The target was a cupin from Pseudomonadota.

Target sequence: MSAADSPTLKTPADYAAYRISPGDSNRLVIVHDELGDGVPFITCVEIYDVGGRTPPNSHRQAWEQFFVLAGEGMAICGEHRLELRPGGCLLVPPGTEHVVENTGATRLYTLTTMVPDEDFGRLIRSGAPVELDEQDLAILAGLRVPQAIS

Starting binder sequence: SASSASLEELEELVDAAREYLRERAELAGSAGEQMFRHLEYYAEEAREIIEASGEESAGEAVEEFREFLEEFIEAFERLIELKEEEEEEEER

All structures and effects on binding described here were computed from a predicted interface, and none was measured.

## Round 1: Positions 42, 68, 79 and 83

The binder mutations Tyr42His, Phe68Tyr, Leu79Phe and Lys83Glu were together predicted to diminish binding sharply. On helix 2, Tyr42 had hydrogen-bonded to the backbone of the target's Gly23 and Asp24 and leaned against its Pro55. Histidine kept a bond to the Asp24 side chain but lost those interactions, plausibly because it is shorter.

On helix 3, Tyr68 stayed against target Pro22, Phe79 added contact with target Leu123, and Glu83 paired with target Arg122 while sitting near the like-charged Asp119. The binder's Ala31 and Gln34 also lost contacts, and no single mutation could be blamed.

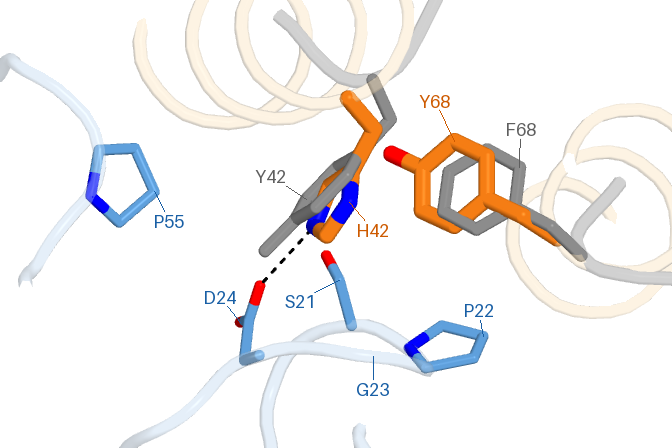
Tyr42His and Phe68Tyr near target Pro22, Gly23, Asp24 and Pro55, with old side chains gray, new ones orange and target residues blue. These views use one predicted model apiece and draw its polar contacts as dashes; the description keeps to bonds found in a majority of the models.

## Round 2: Positions 27, 68, 72 and 86

Leu27Phe, Phe68Tyr, Phe72Tyr and Glu86Met scored below the parent, still the starting design. Met86 kept the contact with target Leu35 and removed a negative charge near target Asp119, while Phe27 gained a backbone hydrogen bond to target Arg122. Tyr68 still met target Pro22, but Tyr72 gave up a glancing contact with that loop, and binder Gln34 lost its bond to target Asn57. These mixed changes did not clearly explain the result.

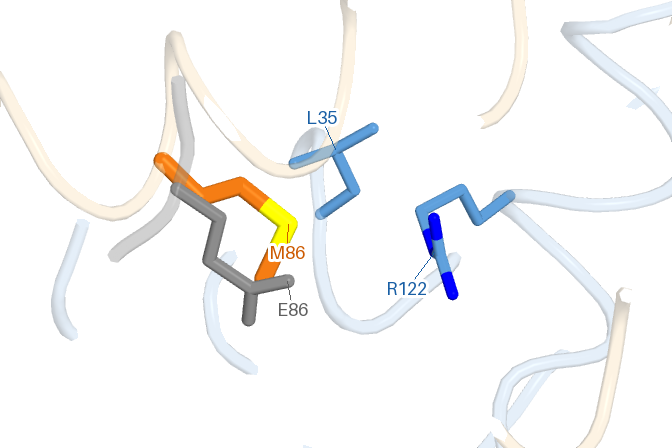
Glu86Met beside target Leu35 and Arg122.

## Round 3: Positions 34, 41, 71 and 78

Combining Gln34Phe, Tyr41Phe, Glu71Val and Arg78Gln brought a large predicted loss. The binder could no longer be placed reliably on the target, so the new contacts were unknown. In the parent, Gln34 had hydrogen-bonded to target Asn57 and Arg78 to the backbone of target Ser126, while Tyr41 and Glu71 rested against target prolines. Disrupting those polar links may have contributed.

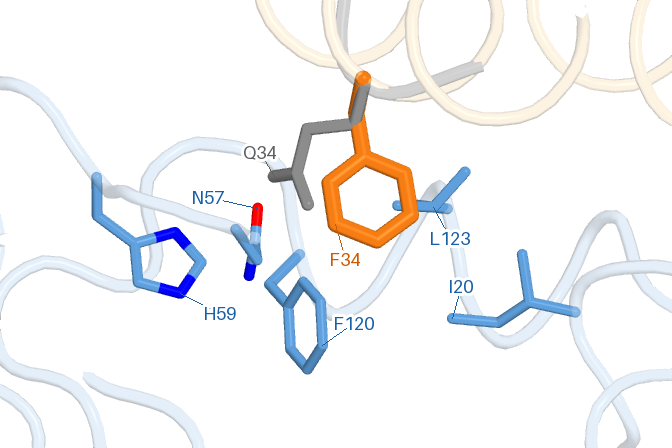
Gln34Phe with target Asn57, His59 and Leu123.

## Round 4: Positions 27, 28, 34 and 72

A variant with Leu27Asn, Ala28Gly, Gln34Asn and Phe72Leu was predicted to bind far worse. Asn34, one methylene shorter than glutamine, still touched target Leu123 but no longer bonded to target Asn57. Asn27 lost a marginal contact with target Arg122, while Gly28 and Leu72 behaved much like their predecessors. Glycine and asparagine are poor helix formers, so a less stable binder may also have played a part.

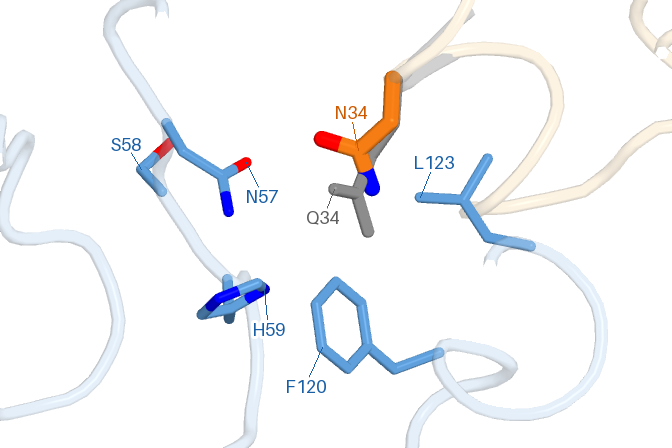
Gln34Asn among target Asn57, Ser58, His59 and Leu123.

## Round 5: Positions 31, 75, 78 and 83

Ala31Leu, Ala75Lys, Arg78Gln and Lys83His scored far below the parent and gave no trustworthy model of the complex. Binder Ala31 had nestled against target Asp119 and Leu123, and Ala75 had grazed target Ile20 and Ser126. Larger side chains might have crowded these sites, but the mutations also disturbed Arg78 at target Ser126 and Lys83 at target Arg122, leaving the cause open.

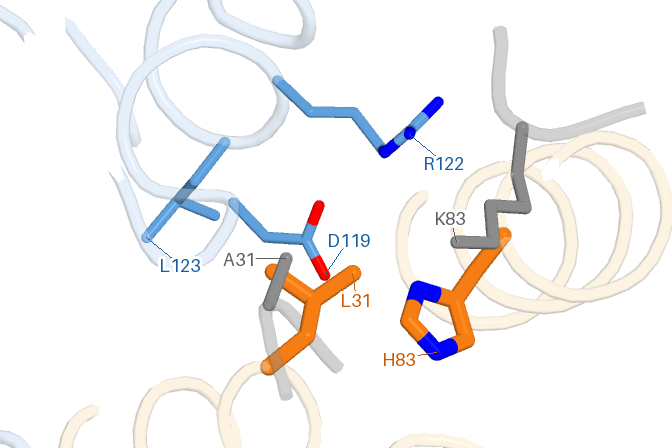
Ala31Leu and Lys83His near target Asp119, Arg122 and Leu123.

## Round 6: Position 75

Ala75Leu, alone on helix 3, produced a large predicted loss. Leucine reached target Pro22 and Gly127, whereas alanine had hardly met the target. Meanwhile, the hydrogen bond from binder Arg78 moved from the backbone of target Ser126 to that of Arg125. The extra bulk probably disturbed a close fit, even though it created contacts of its own.

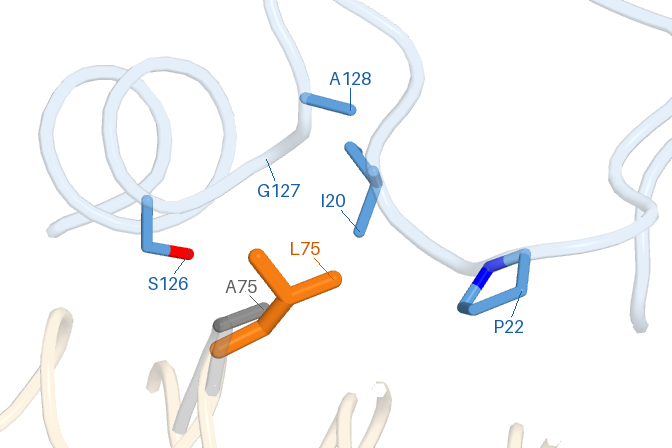
Ala75Leu with target Pro22, Ser126 and Gly127.

## Round 7: Positions 11, 36, 38 and 57

Glu11Asp, Phe36Gln, His38Tyr and Ser57Glu were predicted to diminish binding. Of these binder positions, only 38 consistently touched the target. Tyrosine preserved the histidine's contacts with target Ile20 and Pro55 but lost the packing and hydrogen bond at Ser21. That was a plausible cause, although replacing Phe36 could also have affected the binder's own fold.

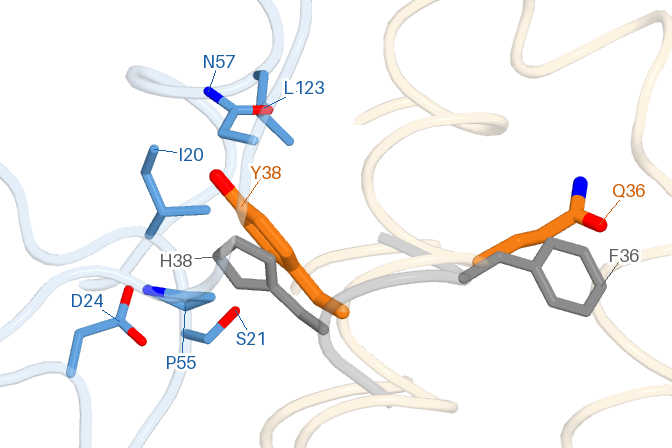
His38Tyr and Phe36Gln with target Ile20, Ser21 and Pro55.

## Round 8: Position 78

With Arg78Tyr as its only mutation, the binder scored far below the parent. Tyrosine still lay against target Ser126, but the hydrogen bond to that residue's backbone was gone. Arginine's long, flexible side chain is well suited to reaching a carbonyl at the end of a helix, and packing alone apparently could not replace that bond.

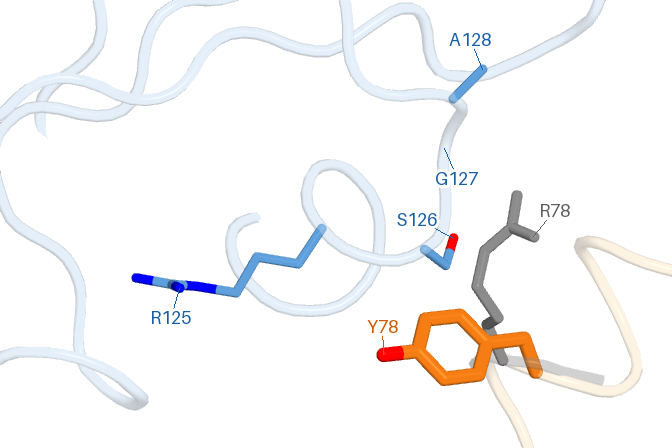
Arg78Tyr beside target Arg125, Ser126 and Gly127.

## Round 9: Position 38

His38Arg, on helix 2, was predicted to boost binding. Arginine retained the contact with target Ile20 and the hydrogen bond to Ser21, and added a salt bridge to target Asp24. It gave up packing against target Ser21 and Pro55, and binder Tyr42 eased away from target Gly23. Placing a full positive charge by the acidic loop seems to have outweighed those costs. This variant became the parent.

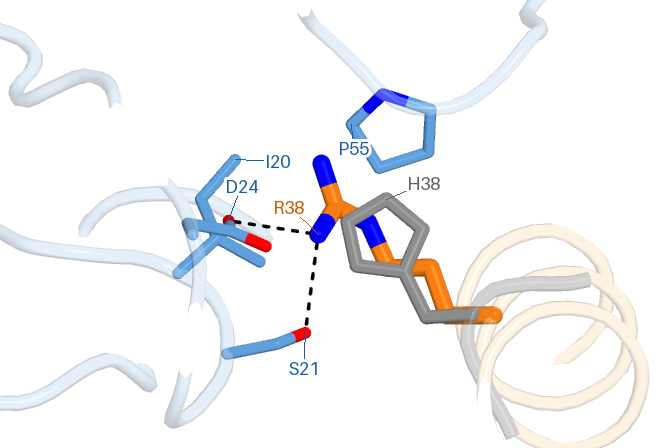
His38Arg among target Ile20, Ser21, Asp24 and Pro55.

## Round 10: Positions 35, 49, 83 and 86

Adding Met35Arg, Ile49Lys, Lys83Met and Glu86Lys gave a predicted gain. Binder Met35 had simply rested on target Leu123. Arginine kept that contact, reached target Ile20, and hydrogen-bonded to both backbones and to target Ser126, tying a loop and a helix together.

Met83 removed a positive charge near target Arg122 and settled against target Asp119. At position 86, lysine traded contact with target Leu35 for a salt bridge to Asp119, though it lay against the like-charged Arg122. Lys49 made no lasting contact, and binder Ala28 and Ala31 lost backbone hydrogen bonds. The new polar network and the charge pairing may both have helped, but neither was isolated. All four mutations passed into the new parent.

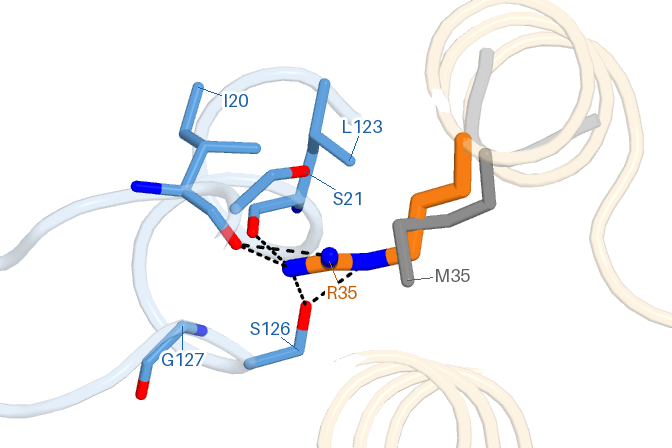
Met35Arg with target Ile20, Leu123 and Ser126.

## Round 11: Positions 41, 71, 72 and 75

The set Tyr41Asp, Glu71Asp, Phe72Trp and Ala75Leu was predicted to bind worse than this parent. Tyr41 had covered target Pro55 and Pro56, and Glu71 had touched target Pro22, but neither short aspartate held a contact. Trp72 and Leu75 both pressed against Pro22, while hydrogen bonds rearranged elsewhere and binder Arg37 lost its link to target Ser58. The added bulk apparently did not compensate for what was removed.

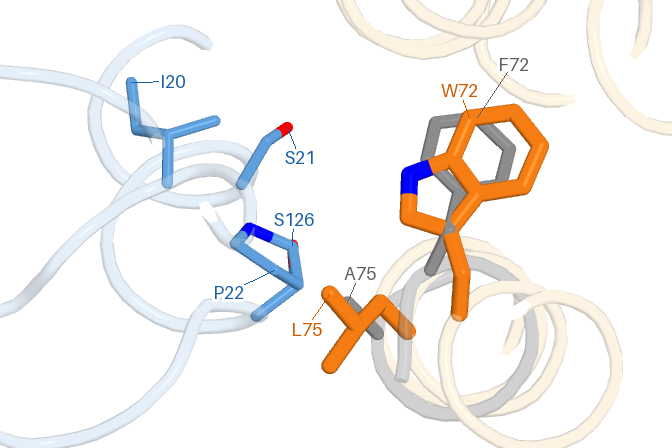
Ala75Leu and Phe72Trp near target Ile20, Ser21 and Pro22.

## Round 12: Positions 30, 35, 78 and 82

Ser30Asn, Arg35Tyr, Arg78Thr and Leu82Asp led to a predicted loss. Tyr35 still bonded to target Ser126 but not to the backbone of Ile20 or Leu123, and Thr78 lacked arginine's bond to the Ser126 backbone. Asp82 exchanged leucine's packing along target Arg122, Arg125 and Ser126 for a backbone hydrogen bond to Arg122. Asn30 gained bonds to target Asp119, which seemingly could not offset the weaker hold on the target's main chain and helix.

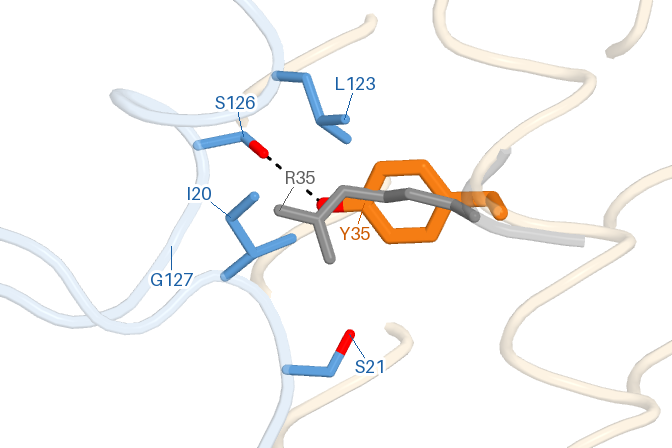
Arg35Tyr among target Ile20, Leu123 and Ser126.

## Round 13: Position 89

Glu89Ala left predicted binding essentially unchanged. Neither side chain engaged the target steadily from this spot near the binder's C terminus, so the charge appeared dispensable. The parent was kept.

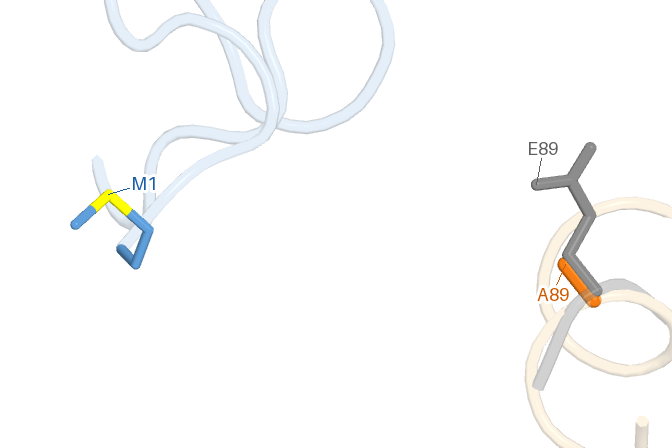
Glu89Ala with target Met1.

## Round 14: Position 26

The Glu26Pro variant scored about level with the parent. This helix 1 position had no stable target contact before or after. Proline often disrupts helices, but any such effect did not show in predicted binding. The mutation was not carried forward.

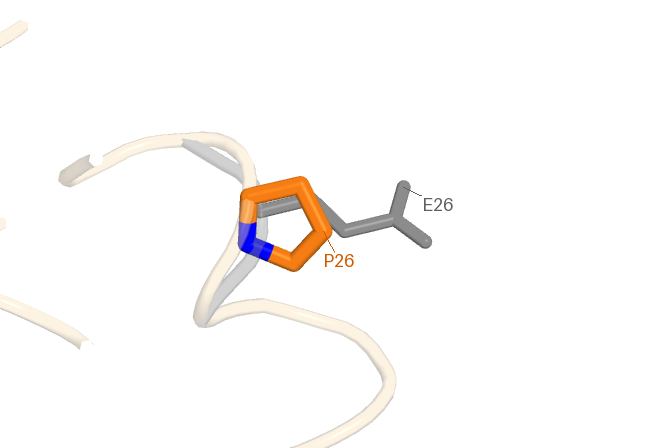
Glu26Pro, with no target residue close enough to draw.

## Round 15: Positions 37, 38, 75 and 82

Together, Arg37Ser, Arg38Ile, Ala75Tyr and Leu82Val scored below the parent. Ser37 lost the hydrogen bond to target Ser58 and the salt bridge to target Glu97, and Ile38 lost the bridge to target Asp24. Val82 reached only Arg122 on the target helix. Tyr75 spread across target Ile20 through Pro22, Gly127 and Ala128, but that wider footprint was probably a poor exchange for the lost charge pairs and helix packing.

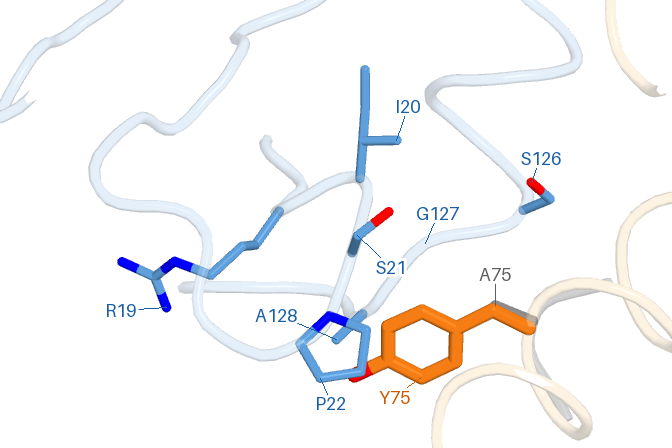
Ala75Tyr with target Ile20, Ser21, Pro22, Gly127 and Ala128.

## Round 16: Position 61

Ala61Val made no appreciable difference to predicted binding. Neither residue at this helix 3 position held a target contact, and binder Ala31 merely shifted from target Leu123 to Asp119. The parent was retained.

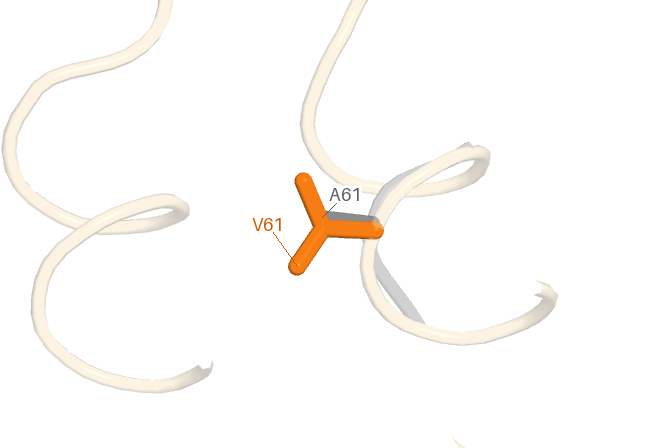
Ala61Val, with no target residue near enough to show.

## What the predictions favor

The best design was the parent from round 10, which carried Met35Arg, His38Arg, Ile49Lys, Lys83Met and Glu86Lys and was predicted to bind better than the starting binder.

Final binder sequence: SASSASLEELEELVDAAREYLRERAELAGSAGEQRFRRLEYYAEEAREKIEASGEESAGEAVEEFREFLEEFIEAFERLIELMEEKEEEEER

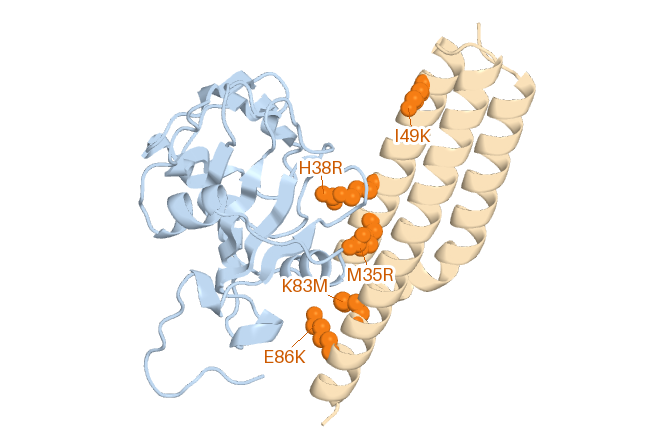
The final complex, with the target pale blue, the binder pale orange and side chains that differ from the start as orange spheres.

The predictions favored long, positive hydrogen-bond donors facing the target's acidic residues and exposed backbone. Single mutations supported arginine at binder position 38, beside target Asp24, and at 78, on the backbone of target Ser126. Arg35, bridging target Ile20 and Leu123, was favored as part of a group with Met83 and Lys86 at target Asp119. Binder Arg37 paired with target Glu97, while Glu33 supplied the opposite charge for target Arg60.

Around these, the preferred design kept Tyr41 over target Pro55 and Pro56, Tyr42 bonded to target Gly23 and Asp24, Gln34 reaching the target loop around His59, and Leu79 and Leu82 along the target helix. Replacements there appeared only in losing combinations, so their individual importance remained uncertain.

The predictions argued against enlarging binder Ala75, even when that added contacts, and against trading polar anchors for side chains that merely pack. The mutations tried alone at binder positions 26, 61 and 89, outside the interface, offered no predicted gain.